# Side-chain swaps in a minibinder against a Parvularcula YbgC/FadM family acyl-CoA thioesterase

Target thioesterase: MHPLRTNRSDYRIYFEDTDVTGIVYHANYVKYFERGRTEALRASFSDLGALMETDDPCTFAVAGLDIRYKVPAKLDDIITVETILQSAKGAKMIFDQKIWRGETLLAEAVVTVAVITLEGRPRRMPEAMNQRMDELTG

Starting minibinder, 75 residues: SNVLVPYDGELEPNAIVETNDGRTFRLIEVFRFDDADPDDEDIELFALLEDKDGVRRWALVEKDEDGNIVLLLIN

Modelled complex:
């Protein structure tokens, strides 16, 4: 297995994540998936801030999000966000993501992310990013 | 966030597109990278859309499994 192809990050569910019943409010899963994607990109770059502070800055925006909820997470669970970069070409990245509690699948998502200028216009990934993305997918 | 556009129509300026949830947009511009091969069947295309309030947003131009055009709004 390629060591950087699959990224995993663990998070504890706190009171602020749950509704009165102790179950995670569904919108918070979007945040957990996003953190997983951020950590996957961090594993490819030592400094995510560098993407914003270069001569040719870029950022990322979600264009598509397909979430399937299987089993609810609850207070004090430790969840694992698993992130796989399925493809990266031009201005588009597709991520496959899963959220686990131990071996129980809690949720999964397919996420389409666009690379954009700071003004919101689609743009190509920087060449340095392309080189690292090729290493992750290949 | 998907925007449905008829595939057998042209993506032309001022075309009106409707989302599956009933929102309506006017197509302002179709953009492709300057060095893109215009004959590439998988060419990346992007659409600049304007809603009824005049707010403009970019979208990815995609195809569904049946080959129909789908616009994915970039948020």
């Amino acid at each position: 297995m390629h060591p950087l192809r699959t990224n995993r990050s663990d998070y504890r569910i706190y009171f602020e994540d749950t509704d009165v019943t102790g179950i995670v409010y569904h919108a918070n899963y979007v945040k957990y998936f996003e953190r997983g994607r951020t950590e996957a990109l961090r594993a490819s770059f030592s400094d995510l801030g560098a993407l914003m502070e270069t001569d040719d800055p870029c950022t990322f925006a979600v264009a598509g999000l397909d979430i399937r909820y299987k089993v609810p997470a609850k207070l004090d669970d430790i969840i694992t966000v698993e992130t796989i970069l399925q493809s990266a070409k031009g201005a588009k990245m597709i991520f496959d993501q899963k959220i686990w509690r131990g071996e129980t699948l809690l949720a999964e998502a397919v996420v389409t992310v666009a690379v954009i200028t700071l003004e919101g216009r689609p743009r190509r990934m920087p060449e340095a990013m392309n080189q690292r993305m090729d290493e992750l997918t290949g | 966030s998907n925007v449905l556009v008829p595939y057998d129509g042209e993506l032309e300026p001022n075309a009106i597109v409707e989302t599956n949830d009933g929102r309506t947009f006017r197509l302002i511009e179709v953009f492709r990278f300057d060095d893109a091969d215009p004959d590439d069947e998988d060419i990346e295309l992007f659409a600049l859309l304007e809603d009824k309030d005049g707010v403009r947003r970019w979208a990815l131009v995609e195809k569904d499994e049946d080959g129909n055009i789908v616009l994915l709004l970039i948020n």

The site combined a strand surface of small hydrophobic side chains (target V62, A63 and A114) with two positively charged stretches, target K89 to K92 and R121 to R124. Those stretches also offered nonpolar surface at G90, A91 and P122.

In the starting design, binder F33 lay against target R123 and R124, F46 against A91 and P122, and W58 against R121 and P122. Binder L60, L72 and I74 covered the strand surface, while D35 and E62 formed salt bridges to target R124 and K92, respectively. Binder E44 hydrogen-bonded to the backbone of target A91, and binder N75 to that of target V62.

The structures and binding outcomes described here are all predictions, with no experimental measurements behind them. Each mutant was built from and compared with the reference, meaning the best design up to that point. Swaps always refer to the binder.

## F31D, W58Y and L73A

Together, F31D, W58Y and L73A were predicted to impair binding severely. Binder D31 made a salt bridge to target R121, Y58 kept the tryptophan's partners and added G120, and position 73 stayed marginal. However, binder F46 lost target A91, and N75 lost a hydrogen bond to V62. Shrinking three hydrophobic side chains may have cost more than the charge pair returned, and the start remained the reference.

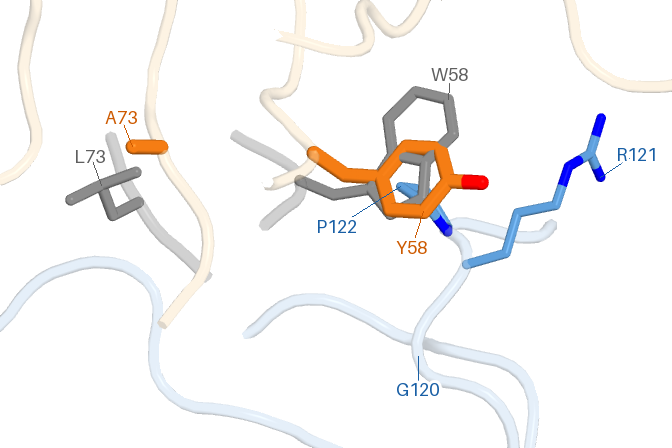
W58Y and L73A near target G120, R121 and P122, with old side chains in gray, new ones in orange and the target in blue. The close-ups each come from a single predicted structure, whose polar contacts are dashed; only those that persist from model to model count as bonds in the text.

## F33E

F33E came out behind in the prediction and was dropped. The phenylalanine, on binder strand 3, had rested against target R123 and R124; glutamate replaced that with a salt bridge to R124. Arginine offers a flat guanidinium group and an aliphatic stem as well as a charge, and the ring probably made better use of those surfaces.

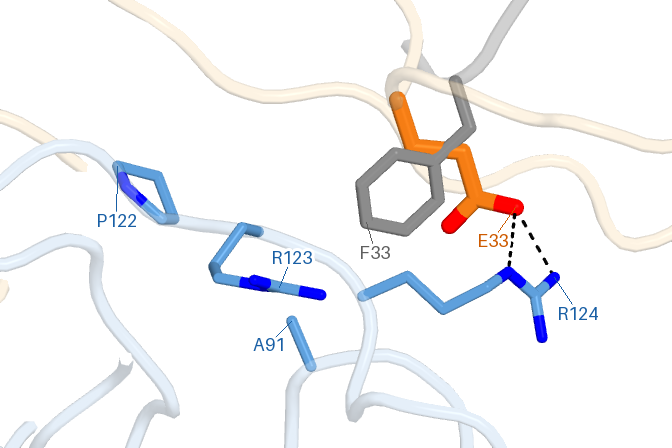
F33E beside target A91, P122, R123 and R124.

## F33D

The shorter acid, F33D, was also predicted to impair binding. Binder D33 both touched target R124 and paired with its charge, but the ring's contact with R123 was gone. With either acid, charge pairing seemed a poor substitute for covering both arginines.

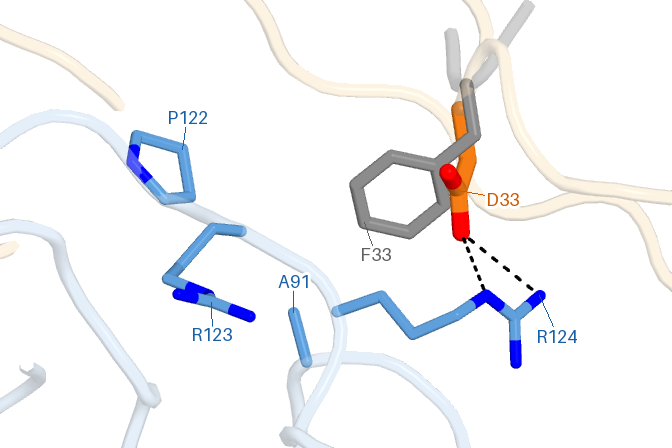
F33D with target A91 and P122 to R124.

## F33E, E62Q and L72F

The mutant carrying F33E, E62Q and L72F fell far behind in the prediction. It could not be placed reliably on the target, so its new contacts were unknown. The swaps removed the ring beside target R123, neutralized the partner of K92 and added bulk where binder L72 had met A63. F33E had been unfavorable alone, but the other two could not be judged separately.

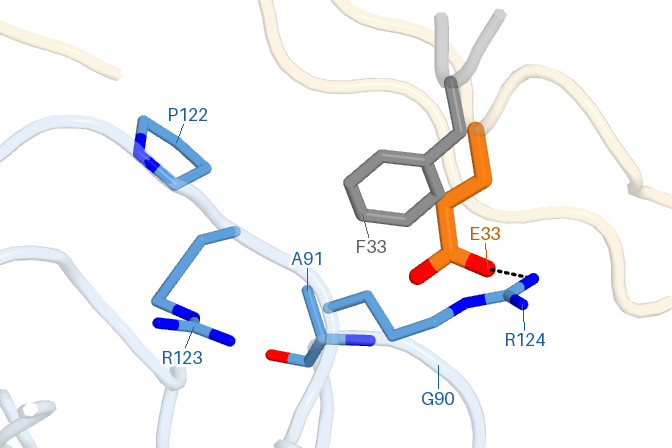
The F33E swap, drawn with target G90, A91 and P122 to R124.

## D35V and F46M

Pairing D35V with F46M was predicted to impair binding greatly, and again no trustworthy bound arrangement emerged. Valine could not supply the salt bridge from binder loop residue 35 to target R124, and flexible methionine replaced the strand 4 ring that had met A91 and P122. Either could have mattered.

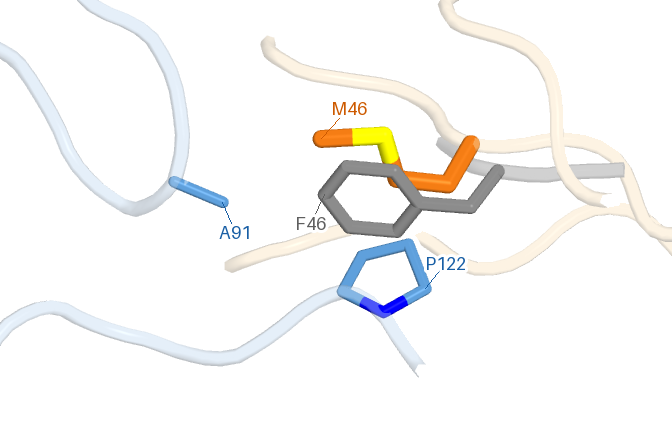
F46M next to target A91 and P122.

## F46I and N75Q

F46I with N75Q came out ahead in the prediction and became the reference. Binder I46 retained target P122 but gave up A91. At the C-terminus, Q75 preserved the main-chain hydrogen bond to target V62 and lay against that residue, where the asparagine side chain had hydrogen-bonded to its backbone.

The binder's N-terminus also engaged, with N2 reaching target R123 and the R124 backbone and L4 meeting R121, although L60 lost A63. The broader footprint may explain the gain, but neither swap was isolated.

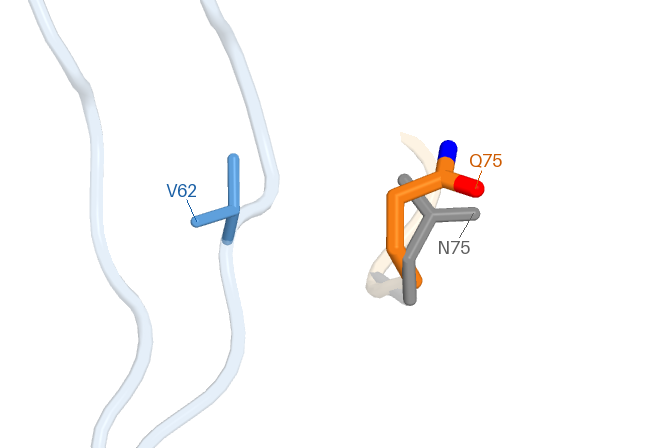
N75Q alongside target V62.

## E44F

On its own, E44F was predicted to improve binding, and it was carried forward. The binder's loop glutamate had touched target G90 and A91 and hydrogen-bonded to the A91 backbone. Phenylalanine sacrificed that bond but spread across K89 to K92, while binder F33 reached G90 and the D42 backbone bonded to K89. Glycine and alanine leave a backbone accessible, which plausibly suited a flat ring, at least with isoleucine at binder position 46.

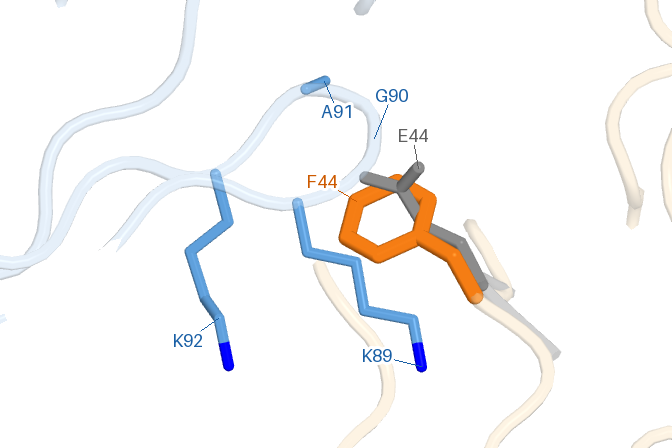
E44F against target K89, G90, A91 and K92.

## D35W

D35W finished behind the new reference in the prediction. Tryptophan contacted target G90 and R124 at the expense of the salt bridge to R124, and binder F33 lost those same two residues. The large ring appeared to compete with its neighbor for surface that was already covered.

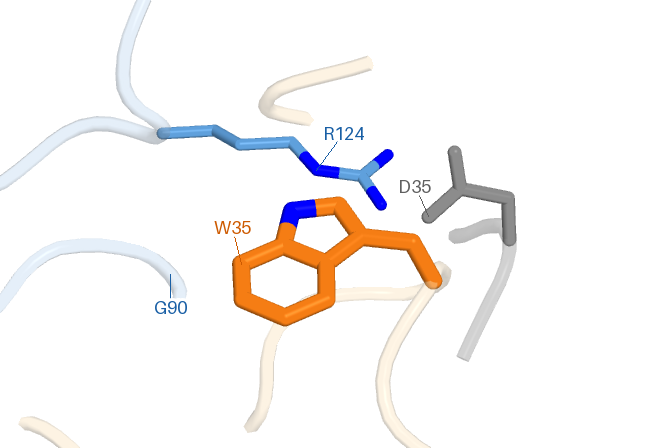
D35W with target G90 and R124.

## V3A, L4F and I74L

Although all three stayed hydrophobic, V3A, L4F and I74L were predicted to impair binding sharply. Binder position 3 had no lasting target contact either way. On strand 1, F4 met target P122 where leucine had met R121, and L74 added A63 to its contacts with A114 and P122. Binder F44 lost K89. These modest shifts did not readily explain so large a setback.

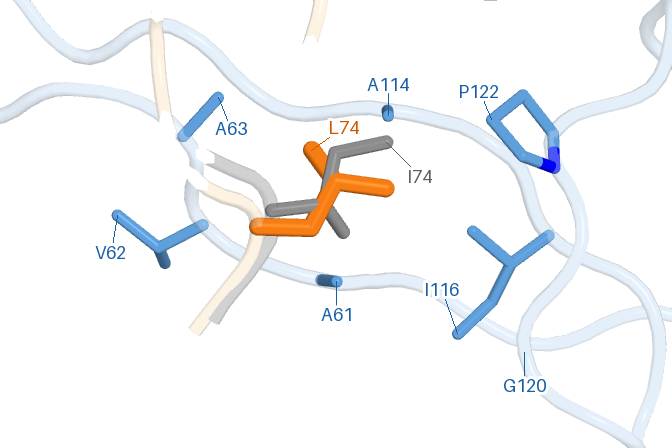
I74L among target residues including A63, A114, I116 and P122.

## N2L and I46E

N2L plus I46E came out far behind in the prediction, with no dependable placement on the target. Binder N2 had touched target R123 and hydrogen-bonded to the R124 backbone, a bond that a leucine side chain cannot make. I46E introduced a charge where the binder had met the nonpolar ring of target P122. Both were plausible liabilities.

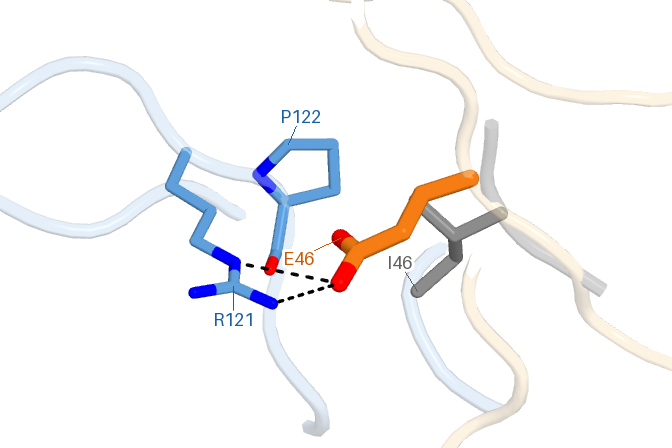
I46E near target R121 and P122.

## F33Y

Adding a hydroxyl through F33Y was predicted to impair binding. Binder Y33 kept target R123 and formed hydrogen bonds to R121 and the P122 backbone, but left G90 and R124. Binder S1 and N2 also lost their hydrogen bonds to target R124. Satisfying the hydroxyl may have rearranged this region at the expense of existing interactions.

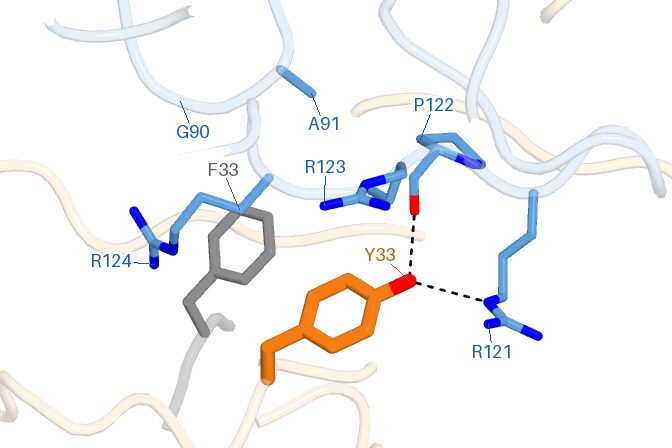
F33Y with target G90, A91 and R121 to R124.

## D40E, I43R and E62D

The prediction put the D40E, I43R and E62D mutant behind the reference. Neither E40 nor R43, both in a binder loop, held on to the target, whereas I43 had grazed K89. D62 maintained the salt bridge to target K92 but no longer lay along the lysine. Binder F33, D42 and F44 lost contacts with target G90, K89 and A91, respectively, suggesting a looser fit around that loop.

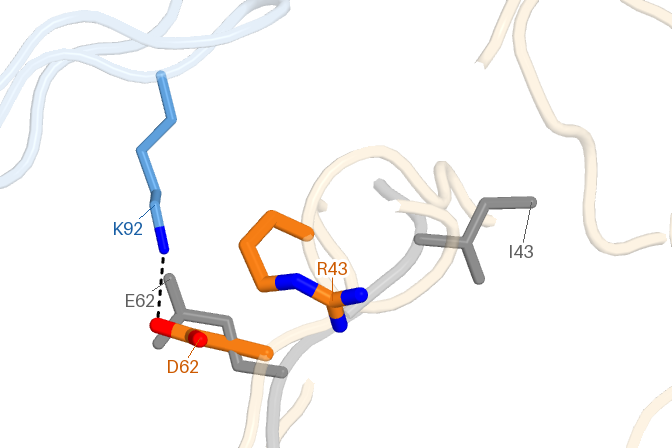
E62D and I43R, shown with target K92.

## D8E

D8E left predicted binding essentially unchanged and was not kept. This binder loop position made no persistent target contact with either acid, so an extra methylene presumably had little to affect.

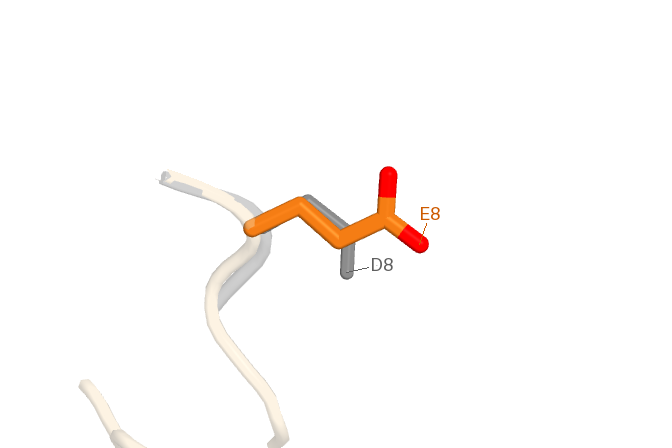
D8E, with no target residue near enough to draw.

## F33Y, D40E and I43V

Combining F33Y, D40E and I43V gave a mutant that came out behind in the prediction. Binder E40 and D42 both formed salt bridges to target K89, while V43 stayed off the interface. Y33 again kept R123, bonded to the P122 backbone and lost G90 and R124, and binder N2 again let go of R123 and R124. The new charge pairs apparently did not offset the pattern seen with F33Y alone.

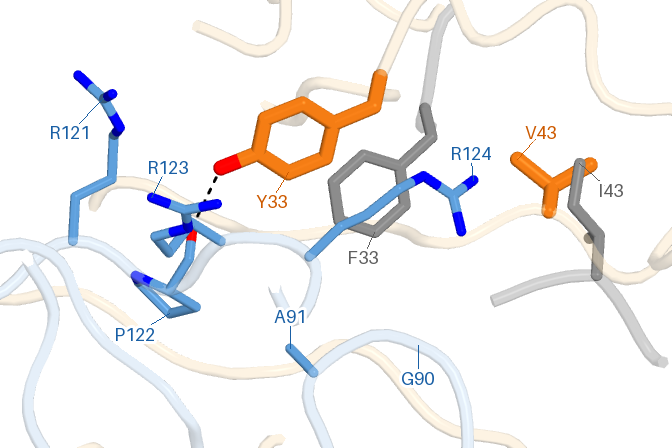
F33Y and I43V, drawn with target G90, A91 and R121 to R124.

## V3D, F44E and I46F

As a set, V3D, F44E and I46F were predicted to improve binding, making this mutant the reference. Two swaps restored starting residues: binder E44 recovered its hydrogen bond to the target A91 backbone, and F46 again covered both A91 and P122. Binder L60 regained A63, while the F33 and D42 contacts that had arrived with F44 disappeared.

Positions 44 and 46 may have been coupled, with a ring at either able to cover target A91. Binder D3 had no stable target partner; its charge might have complemented the basic site from a distance, but its contribution was not isolated.

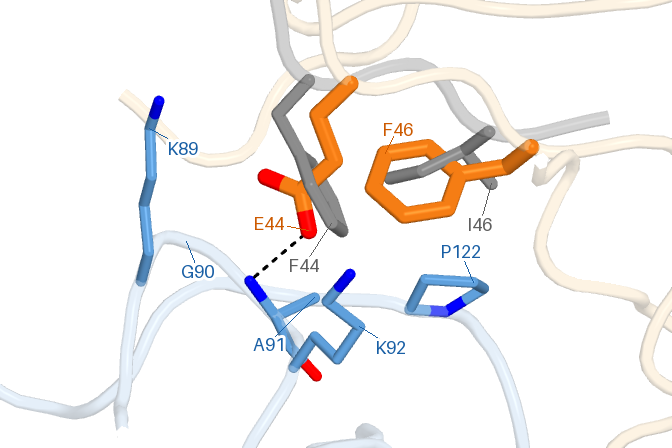
F44E and I46F beside target K89 to K92 and P122.

## N2E, I74L and Q75I

N2E, I74L and Q75I landed far behind in the prediction. Despite its complementary charge, binder E2 lost the asparagine's contacts with target R123 and R124, and S1 lost its bond to R124. L74 kept A114 but traded I116 for A63 and P122, while I75 retained only the main-chain bond to V62. Disturbing both ends of the binder probably outweighed a new salt bridge from binder D34 to target R124.

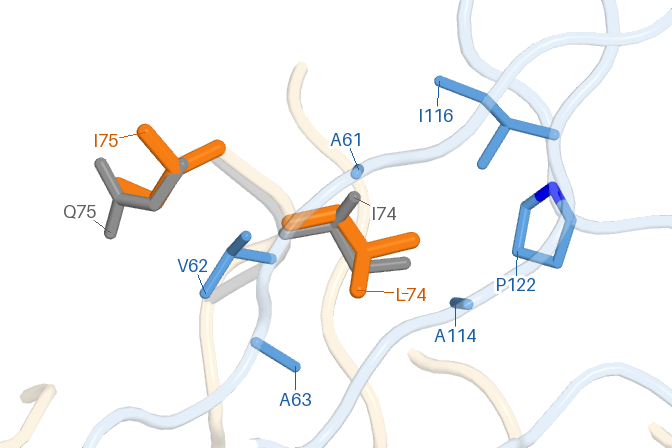
I74L and Q75I with target A61 to A63, A114, I116 and P122.

## D42V and L60D

D42V together with L60D was predicted to impair binding heavily. Binder D42 had only brushed target K89, and valine found no partner. L60, on strand 5, had been nestled against target A63, K92 and A114; aspartate exchanged all of that for a salt bridge to K92. Placing a carboxylate over this nonpolar patch was the likelier problem, though it was not tested alone.

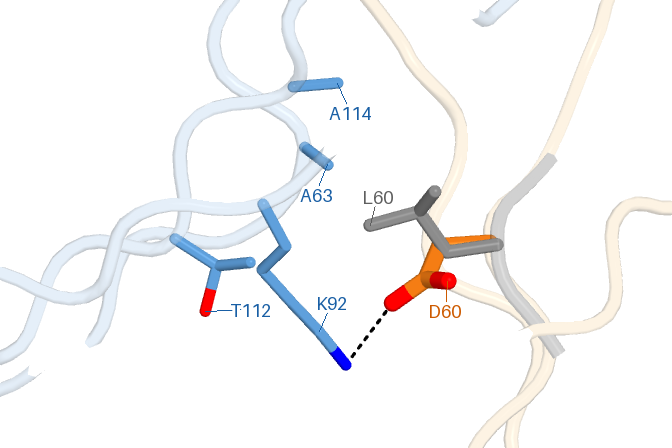
L60D amid target A63, K92, T112 and A114.

## E62D

By itself, E62D came out about level in the prediction, so the reference kept E62. The shorter acid on binder strand 5 lost the snug contact with target K92 but preserved the salt bridge. This suggested that either acid served here, and that the earlier setback with D40E, I43R and E62D owed more to the loop swaps, although the background differed.

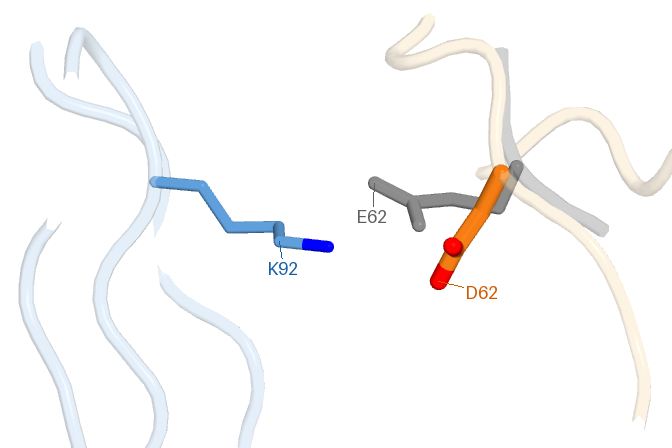
E62D facing target K92.

## The final design

The best design overall was the mutant made with V3D, F44E and I46F: SNDLVPYDGELEPNAIVETNDGRTFRLIEVFRFDDADPDDEDIELFALLEDKDGVRRWALVEKDEDGNIVLLLIQ

It came out far ahead of the start in the prediction, with a confidently modelled interface. Because positions 44 and 46 had reverted, it differed from the start only by V3D and N75Q, neither of which was tried alone.

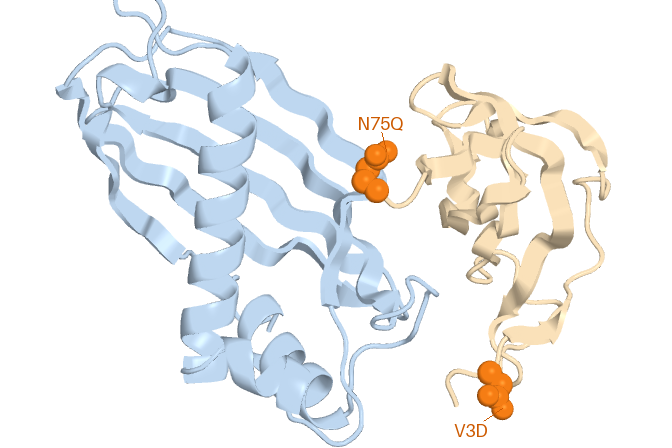
The final complex, with the target in pale blue, the binder in pale orange and the side chains changed by V3D and N75Q as orange spheres.

## What this target wanted from a binder

Around the target's R121 to R124 loop, the predictions favored hydrophobic coverage with polar support. Phenylalanine at binder position 33 beat both acids and tyrosine, and aspartate at 35, paired with target R124, beat tryptophan. The best design also had F46 and W58 against target P122, L4 against R121 and N2 bonded to the R124 backbone, though these were only varied in combinations. At binder positions 44 and 46, phenylalanine with isoleucine was workable, and glutamate with phenylalanine featured in the best design.

Over the target's strands, the favored arrangement was aliphatic L60, L72 and I74, an acid of either length at 62 for target K92, and Q75 lying against V62 with a main-chain hydrogen bond. Mutants that included an acid at 46 or 60, leucine at 74 or a replacement for N2 all fell far behind, always alongside other swaps. Above all, the predictions argued against trading nonpolar contact for a salt bridge, even at a site so rich in lysine and arginine.